# Mutating a minibinder against a Pseudonocardia universal stress protein

The target was a universal stress protein family member from a Pseudonocardia species, possibly a single domain of that protein. The site lay along one face of a helix and the neighbouring loops.

Target sequence: MQDVGRSIVVGVDGSESSLGAVRRAAAEARRRGSGPRLVDVLGWDPTPRVGSIVPDQHAFHESLVRLADRHLDAAVEVARVVAPDVGIDRANRDGCPGPVLADESTRAEMLVLGNRGHGGFVGLPAVPSR

Starting binder, 89 residues: HPPFDPDAAVARYGPYLPPRDRRDLERAAEVFREEQPRLERLVREGGLTQAQANRFFRSMFFFLKQHLGRISIENLLEVLREQVERVAQ

Folding the sequences together gives this model.
């Protein structure tokens, strides 16, 4: 049975736009008595490709994980300033941003997005379910 | 072995990319140019062969190109810089 989430999911990518989305998600979560869930999608494609040369896939993946965790740390601090009295959940996830955030949203009350340049949910404001 | 040429690589592959991805690849070429002297110094000093330096940059170029539209250019460039730093140590 899928748990119907009460969290407000927000994508994190290290940009100022995503930090703006985090502030909005934290404020909305506080207003609703819920908590923000901060998700950084790595964008990593582990599928081997014919003719592709990658020096060290583990080193690249490890670098992406460290970067995502740094971005999540900053986002958590932003969320705490806005909503010091709510619980904050965080995750980094492998995969493509669109599908992963869509999956996260199936268990969330709301999905909040920043203005992302590529492959993300560009221009989708936080909209309460209607 | 002539050194890896990031501008030639952009010229070869850039026309087949969406305009935004082409612009991101051009930004990557600027970073390759900025970082290339560090590895070329190691080649002159005997710490790398030219073939090894070229393989590194070519592999990084195709890694970036493969992930355009999946990973932000800012994050891709940070990975590039980190990997150059590790090799240059």
């Amino acid at each position: 049975m899928q748990d119907v989430g009460r969290s407000i999911v927000v994508g994190v990518d290290g940009s100022e736009s995503s930090l703006g989305a985090v502030r909005r998600a934290a404020a909305e979560a506080r207003r609703r008595g819920s908590g923000p869930r901060l998700v950084d999608v790595l964008g990593w494609d582990p599928t081997p490709r014919v003719g592709s040369i990658v020096p060290d896939q583990h080193a690249f993946h490890e670098s992406l994980v460290r970067l995502a965790d740094r971005h999540l740390d900053a986002a958590v601090e932003v969320a705490r300033v806005v909503a010091p009295d709510v619980g904050i959940d965080r995750a980094n996830r492998d995969g493509c941003p669109g599908p992963v955030l869509a999956d996260e949203s199936t268990r969330a009350e709301m999905l909040v997005l920043g203005n992302r340049g590529h492959g993300g949910f560009v221009g989708l404001p936080a909209v309460p379910s209607r | 072995h002539p050194p890896f040429d990031p501008d030639a690589a952009v010229a070869r592959y850039g026309p087949y990319l969406p305009p935004r991805d082409r612009r991101d690849l051009e930004r990557a070429a600027e970073v390759f140019r900025e970082e290339q002297p560090r590895l070329e110094r190691l080649v002159r000093e005997g710490g790398l062969t030219q073939a090894q330096a070229n393989r590194f940059f070519r592999s990084m170029f195709f890694f970036l190109k493969q992930h355009l539209g999946r990973i932000s250019i800012e994050n891709l460039l940070e990975v590039l810089r980190e990997q150059v730093e590790r090799v240059a140590q």

The target's helix offered hydrophobic Phe60, Leu64 and Leu67, with Ser63 among them and Arg66 and Arg70 alongside, while a loop contributed Gly43, Trp44 and Asp45. The binder met this surface with helices 3 and 4 and the loop joining them. Every structure and binding outcome here was predicted, and none was measured.

Each mutant was made from the best design so far, the reference, and compared with it.

## Mutant 1: R20K, H67F, E78D

In the binder, Arg20 of helix 2 grazed target Gly117, and His67 of helix 3 packed on target Trp44. Glu78 of helix 4 lay against target Leu67 and formed a salt bridge with target Arg70. Computed binding went down, and the starting design remained the reference. No reliable pose emerged, so the loss could not be traced to any one mutation.

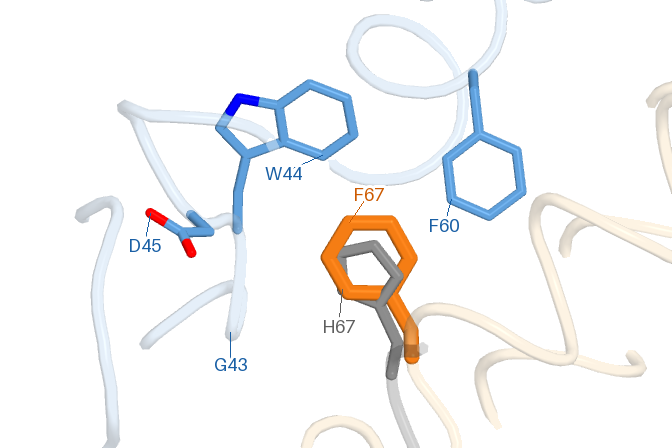
H67F near target Gly43, Trp44, Asp45 and Phe60, with the old side chain gray, the new one orange and target residues blue. Only one of the repeated predictions is pictured each time, with dashes for its possible hydrogen bonds; some don't hold up in repeat predictions, and the text doesn't count them.

## Mutant 2: Q83H

Binder Gln83, in helix 4, rested on target Phe60 and hydrogen-bonded to target Ser63. The mutant was superior by the score and became the reference. Histidine kept both contacts and also reached target Ala59. Its flat ring probably packed better here while still offering a hydrogen bond.

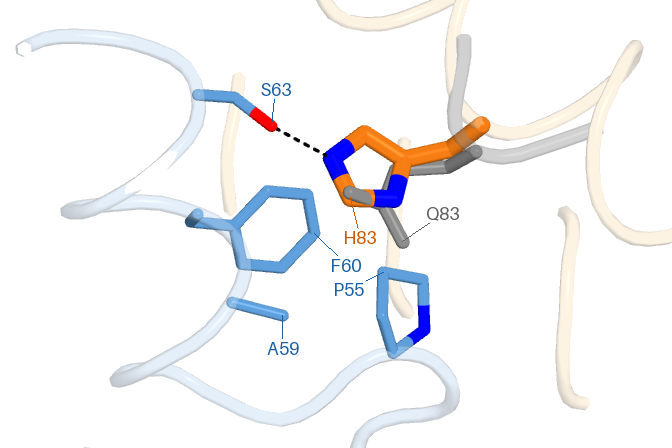
Q83H with target Pro55, Ala59, Phe60 and Ser63.

## Mutant 3: R70F

From the binder's connecting loop, Arg70 hydrogen-bonded to the backbone of target Gly43 and Trp44 and packed against Gly43 and Asp45. Phenylalanine was predicted to be very harmful and was discarded. The binder could no longer be placed with confidence. A phenyl ring cannot donate those hydrogen bonds, which had plausibly anchored one loop to the other.

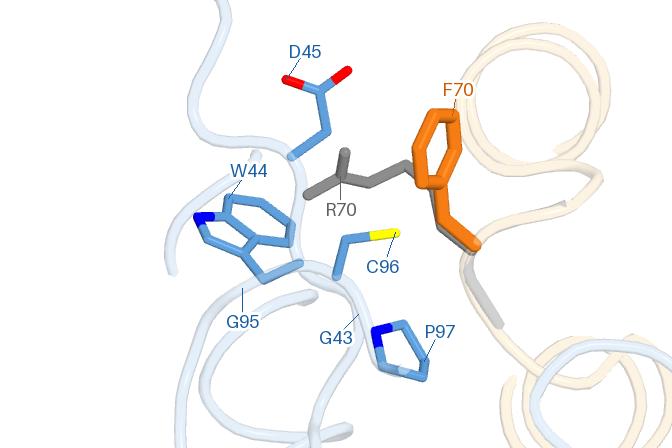
R70F laid onto the earlier design's pose, near target Gly43, Trp44, Asp45 and Cys96.

## Mutant 4: F56V, R58L, S72P

Binder Phe56 and Arg58, in helix 3, had no consistent contact with the target, and loop residue Ser72 only brushed target His118. Computed binding went up, and all three mutations entered the reference.

Pro72 packed on target Asp13 and His118, while Val56 and Leu58 remained unengaged. Binder Arg86 gained a hydrogen bond to target Ser63, and binder His83 lost its contacts with Ser63 and Ala59. Proline may have stiffened the loop, but its contribution could not be separated from the other two.

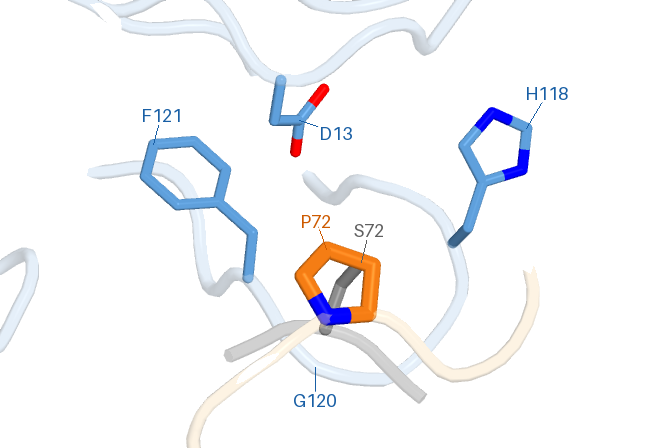
S72P with target Asp13, His118, Gly120 and Phe121.

## Mutant 5: S59G

Binder Ser59, in helix 3, sat against target Pro55 and hydrogen-bonded to target Asp56. Removing its side chain was predicted to be harmless but brought no gain, so the reference stood. Glycine only skimmed target Val54, Pro55 and Phe60, and binder Ile71 came to pack on target Leu42. The serine's hydrogen bond apparently added little.

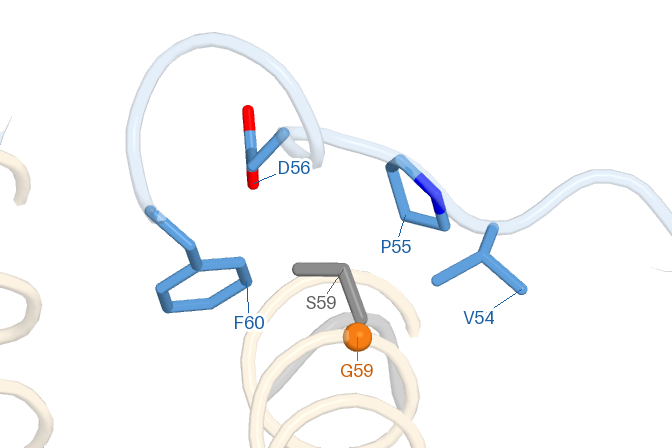
S59G with target Val54, Pro55, Asp56 and Phe60.

## Mutant 6: E78R

This mutation reversed the charge of binder Glu78, a salt-bridge partner of target Arg70. Computed binding dropped sharply, and glutamate stayed. Arg78 packed on target Leu67, but the pose shifted, and binder Val79 and Glu82 lost contacts with target Phe60 and Ser63, respectively. The likely cause was a positive charge facing the target's arginine where an attraction had been.

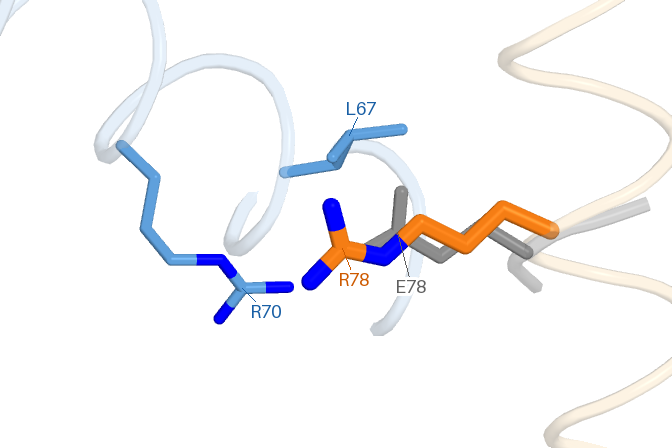
E78R with target Leu67 and Arg70.

## Mutant 7: G69L, P72F, R86N

In the binder's loop, Gly69 made no lasting contact and Pro72 packed on target Asp13 and His118. In helix 4, Arg86 hydrogen-bonded to target Ser63 and lay near the like charge of target Arg66. The combination was far inferior by the score and was dropped. It gave no dependable pose. Replacing both a glycine and a proline may have disturbed the loop's shape, although R86N could also have contributed.

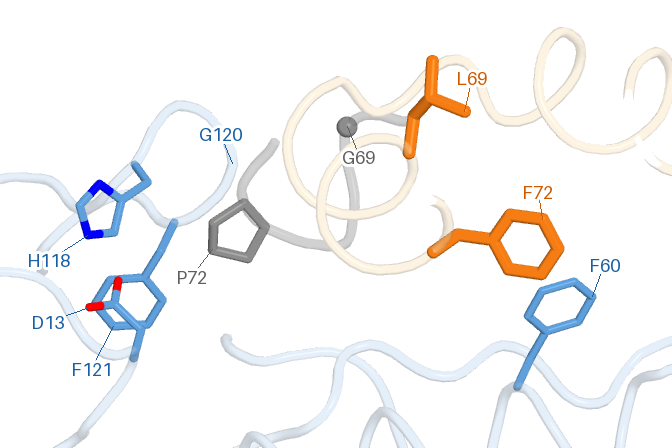
P72F and G69L laid onto the earlier design's pose, near target Asp13, Phe60, His118 and Phe121.

## Mutant 8: H67M

Binder His67 packed on target Trp44 and Asp45 and hydrogen-bonded to the Asp45 backbone. Methionine was expected to help, and this mutant became the reference.

Met67 touched target Gly43, Trp44 and Leu64, bridging the target's loop and helix. Binder Arg70 gained packing on target Cys96, though it and binder Gln66 lost backbone hydrogen bonds to target Trp44 and Asp45, respectively. A flexible, nonpolar chain seemingly filled this space well enough to outweigh the lost polar contacts.

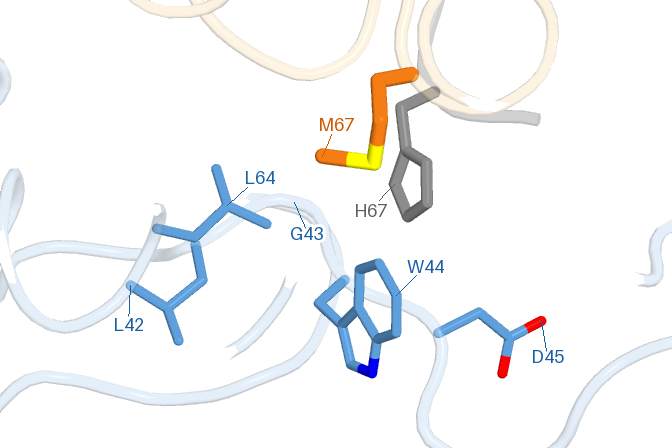
H67M with target Leu42, Gly43, Trp44, Asp45 and Leu64.

## Mutant 9: E82L

Binder Glu82, in helix 4, formed salt bridges with target Arg66 and Arg70. With leucine, computed binding went down, so the reference was kept. Leu82 made only glancing contact with target Ser63. The two arginines had lost a polar partner, which probably explained the decline.

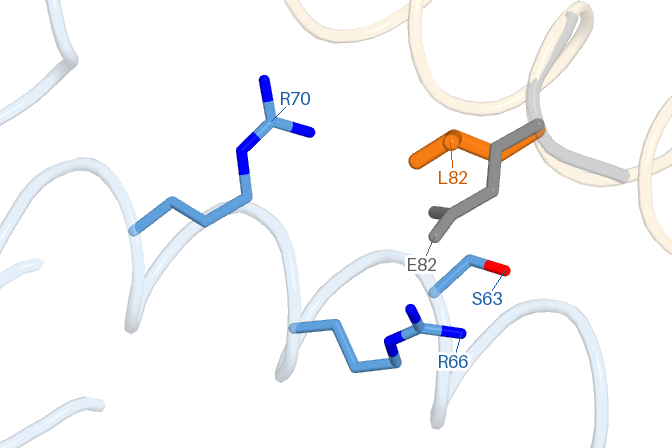
E82L with target Ser63, Arg66 and Arg70.

## Mutant 10: L80F

Binder Leu80, in helix 4, was just within reach of target Phe60. The larger residue was predicted to be harmful and was not adopted. Phe80 found no stable contact with the target, and binder Glu78 lost its packing on target Leu67. The ring may have nudged helix 4, but the contacts gave no clear explanation.

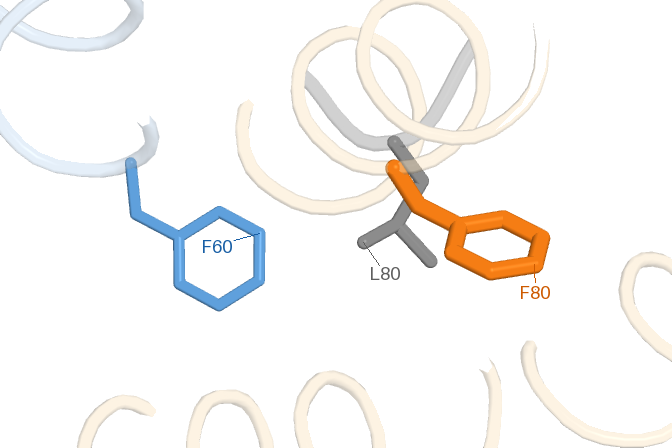
L80F with target Phe60.

## Mutant 11: I71V

Ile71, in the binder's loop, lightly touched target Val41, Leu42, Gly43 and Leu64. Computed binding held level, and isoleucine was retained. Valine kept these light contacts except for Leu64, suggesting that the extra methyl group mattered little.

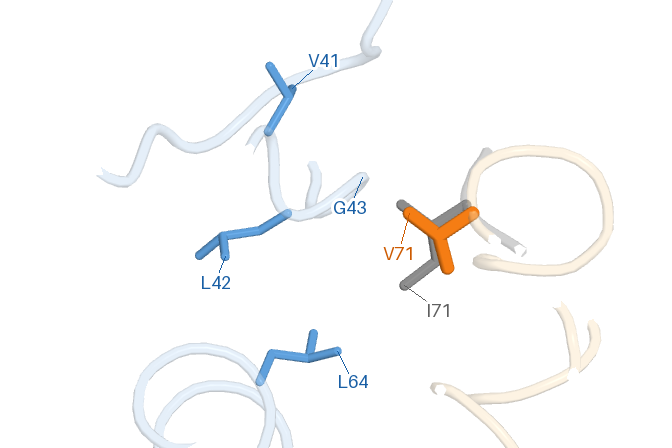
I71V with target Val41, Leu42, Gly43 and Leu64.

## Mutant 12: E74Q

Binder Glu74, early in helix 4, had no regular partner on the target. The mutant was equivalent by the score, leaving the reference unchanged. Glutamine found no partner either, so this charge appeared to play little part in the interface.

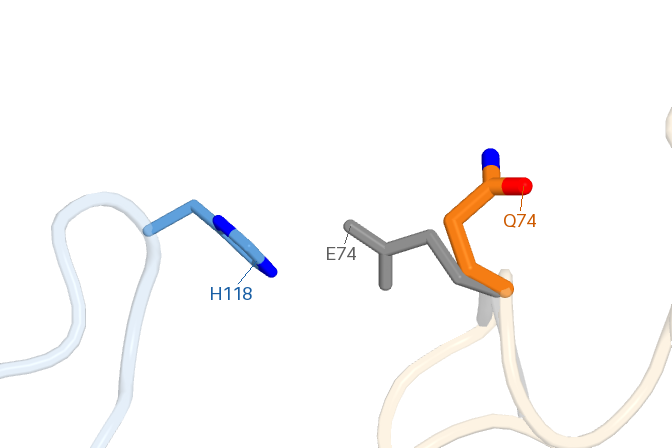
E74Q with target His118.

## Mutant 13: S59G, M60G, E82D

Binder Ser59 and Met60, in helix 3, packed on target Pro55 and Phe60, respectively, and binder Glu82 paired with target Arg66 and Arg70. Together the mutations were predicted to be harmless, without displacing the reference.

The glycines made only faint contacts. Asp82 kept the salt bridge to Arg66 and hydrogen-bonded to target Ser63, but no longer reached Arg70. Binder Lys65 and Gln66 gained hydrogen bonds to the target's Gly51 backbone and Ser52, which may have offset the losses.

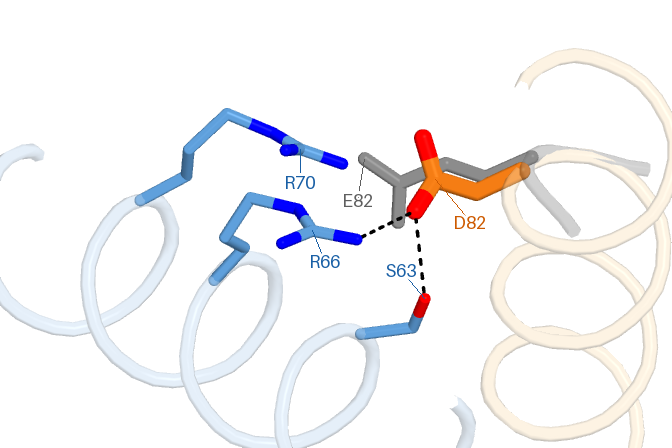
E82D with target Ser63, Arg66 and Arg70.

## Mutant 14: M60A, Q66E, H83R

In the binder, Met60 packed on target Phe60, Gln66 of helix 3 on target Val54, and His83 on target Asp56 and Phe60. Computed binding was about the same, and none of these mutations was carried forward.

Ala60 still touched Phe60. Glu66 kept Val54 and added a salt bridge to target Arg49 and a hydrogen bond to target Ser52. Arg83 packed on target Ala59 and Phe60 but brought its charge near target Arg66. Attraction and repulsion may have cancelled.

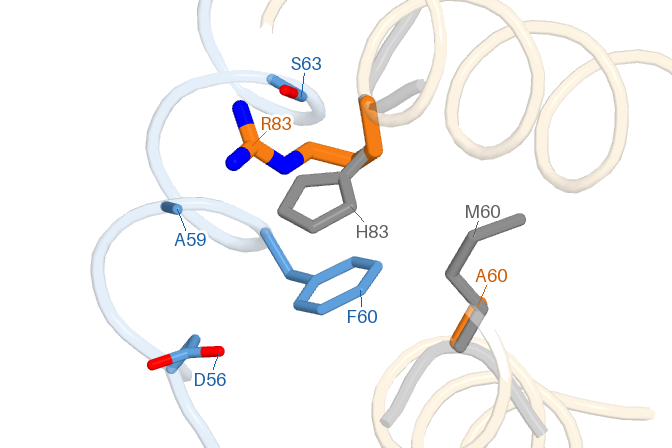
H83R and M60A with target Asp56, Ala59, Phe60 and Ser63.

## Mutant 15: E82Y

An aromatic residue replaced binder Glu82, the partner of target Arg66 and Arg70. It was expected neither to help nor to hurt, and the reference stood. Tyr82 hydrogen-bonded to target Arg70. Taken with the leucine and aspartate mutants, this suggested that the position needed a polar link to one of the arginines, though not necessarily a charge.

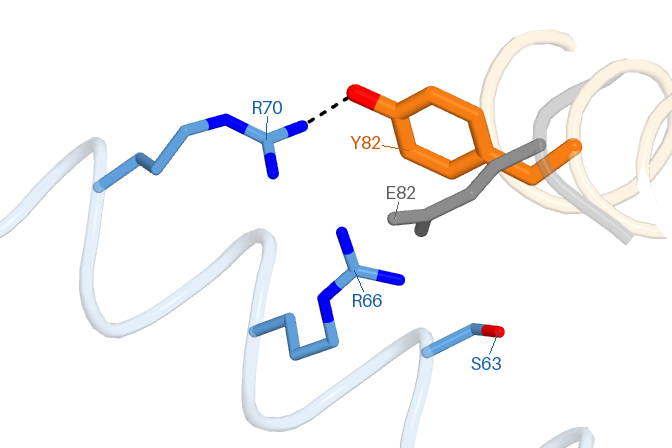
E82Y with target Ser63, Arg66 and Arg70.

## Mutant 16: F62Q

Binder Phe62, in helix 3, grazed target Val54. By the score, glutamine was on a par with it and was not taken up. Gln62 packed on Val54, while binder Val79 lost contact with target Leu64. This peripheral position did not seem to require a ring.

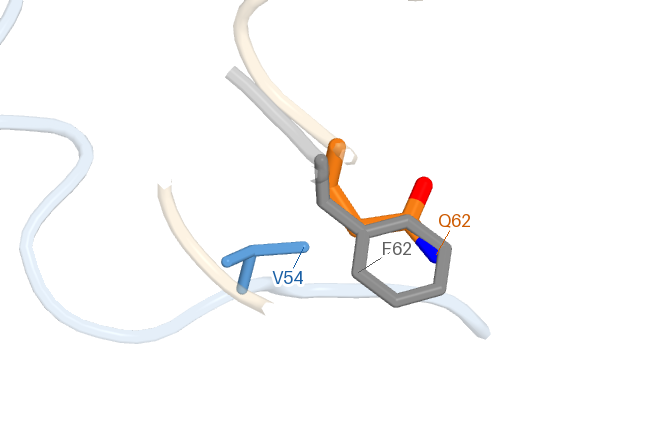
F62Q with target Val54.

## Mutant 17: V79A

Binder Val79, in helix 4, nestled against target Ser63 and Leu64. Trimming it sent computed binding steeply down, and valine stayed. Ala79 kept only Leu64, binder Met60 lost target Phe60, and binder Arg81 moved near the like charge of target Arg70. Alanine probably left a gap that unsettled the surrounding packing.

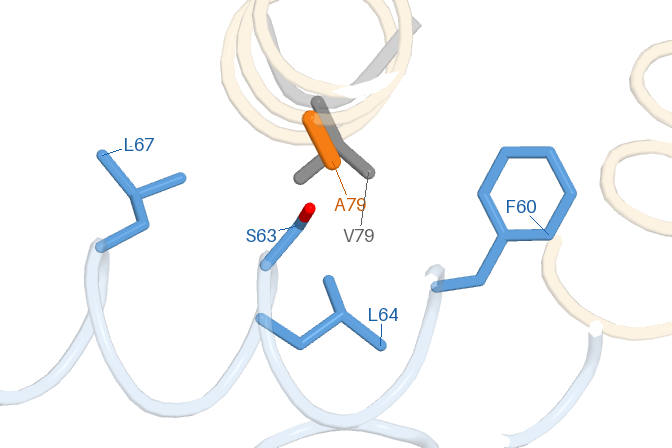
V79A with target Phe60, Ser63, Leu64 and Leu67.

## Mutant 18: V79F

Here the same binder valine, packed on target Ser63 and Leu64, was enlarged. This was predicted to be severely harmful and was rejected. No trustworthy pose was found. With both alanine and phenylalanine faring so poorly, the space between the helices appeared closely matched to valine.

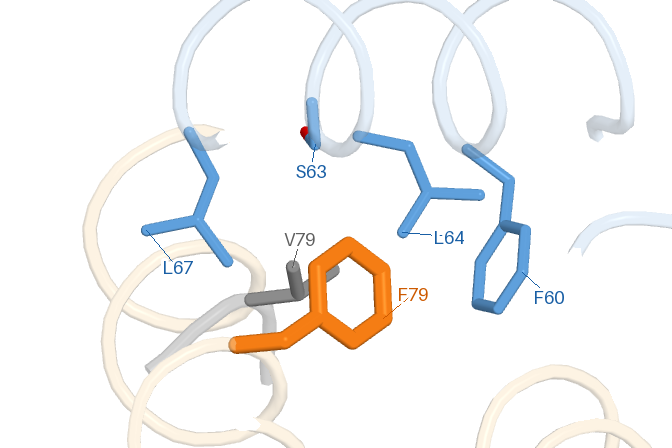
V79F with target Phe60, Ser63, Leu64 and Leu67.

## The final design

Mutant 8 was the best overall, carrying F56V, R58L, H67M, S72P and Q83H. It was far superior to the start by the score, and its interface was predicted with confidence.

Final binder: HPPFDPDAAVARYGPYLPPRDRRDLERAAEVFREEQPRLERLVREGGLTQAQANRVFLSMFFFLKQMLGRIPIENLLEVLREHVERVAQ

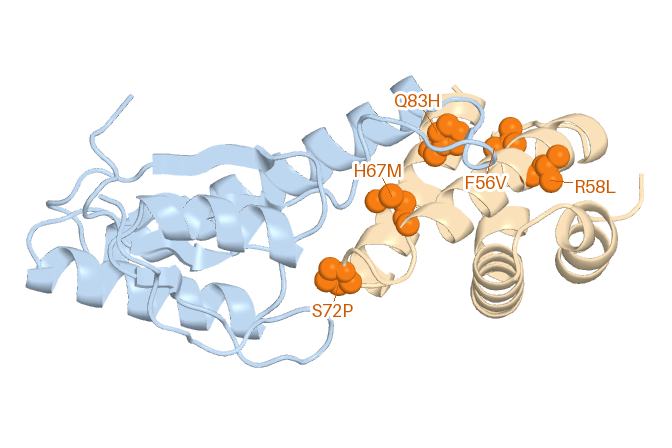
The final complex, with the target pale blue, the binder pale orange and side chains that differ from the start as orange spheres.

## What this target wants

The predictions favored a closely fitted hydrophobic centre. That meant valine at binder position 79 against target Ser63 and Leu64, methionine at 67 between target Trp44 and Leu64, and histidine over glutamine at 83 against target Phe60. Binder Phe63 covered target Trp44, Phe60 and Leu64, but was never varied.

Around that centre, they favored polar partners. These were arginine at binder 70 for the target's Gly43 backbone, glutamate at 78 for target Arg70, and an acid or tyrosine at 82 for the target's arginines. Proline at binder 72 was favored only as part of a triple mutation. Binder positions 59, 62, 71 and 74 tolerated the substitutions tried, as did 60 and 66 in combinations.

The changes to avoid, by these predictions, were shrinking or enlarging binder Val79, a positive charge at 78, a purely hydrophobic residue at 70 or 82, and a bulky ring at 80.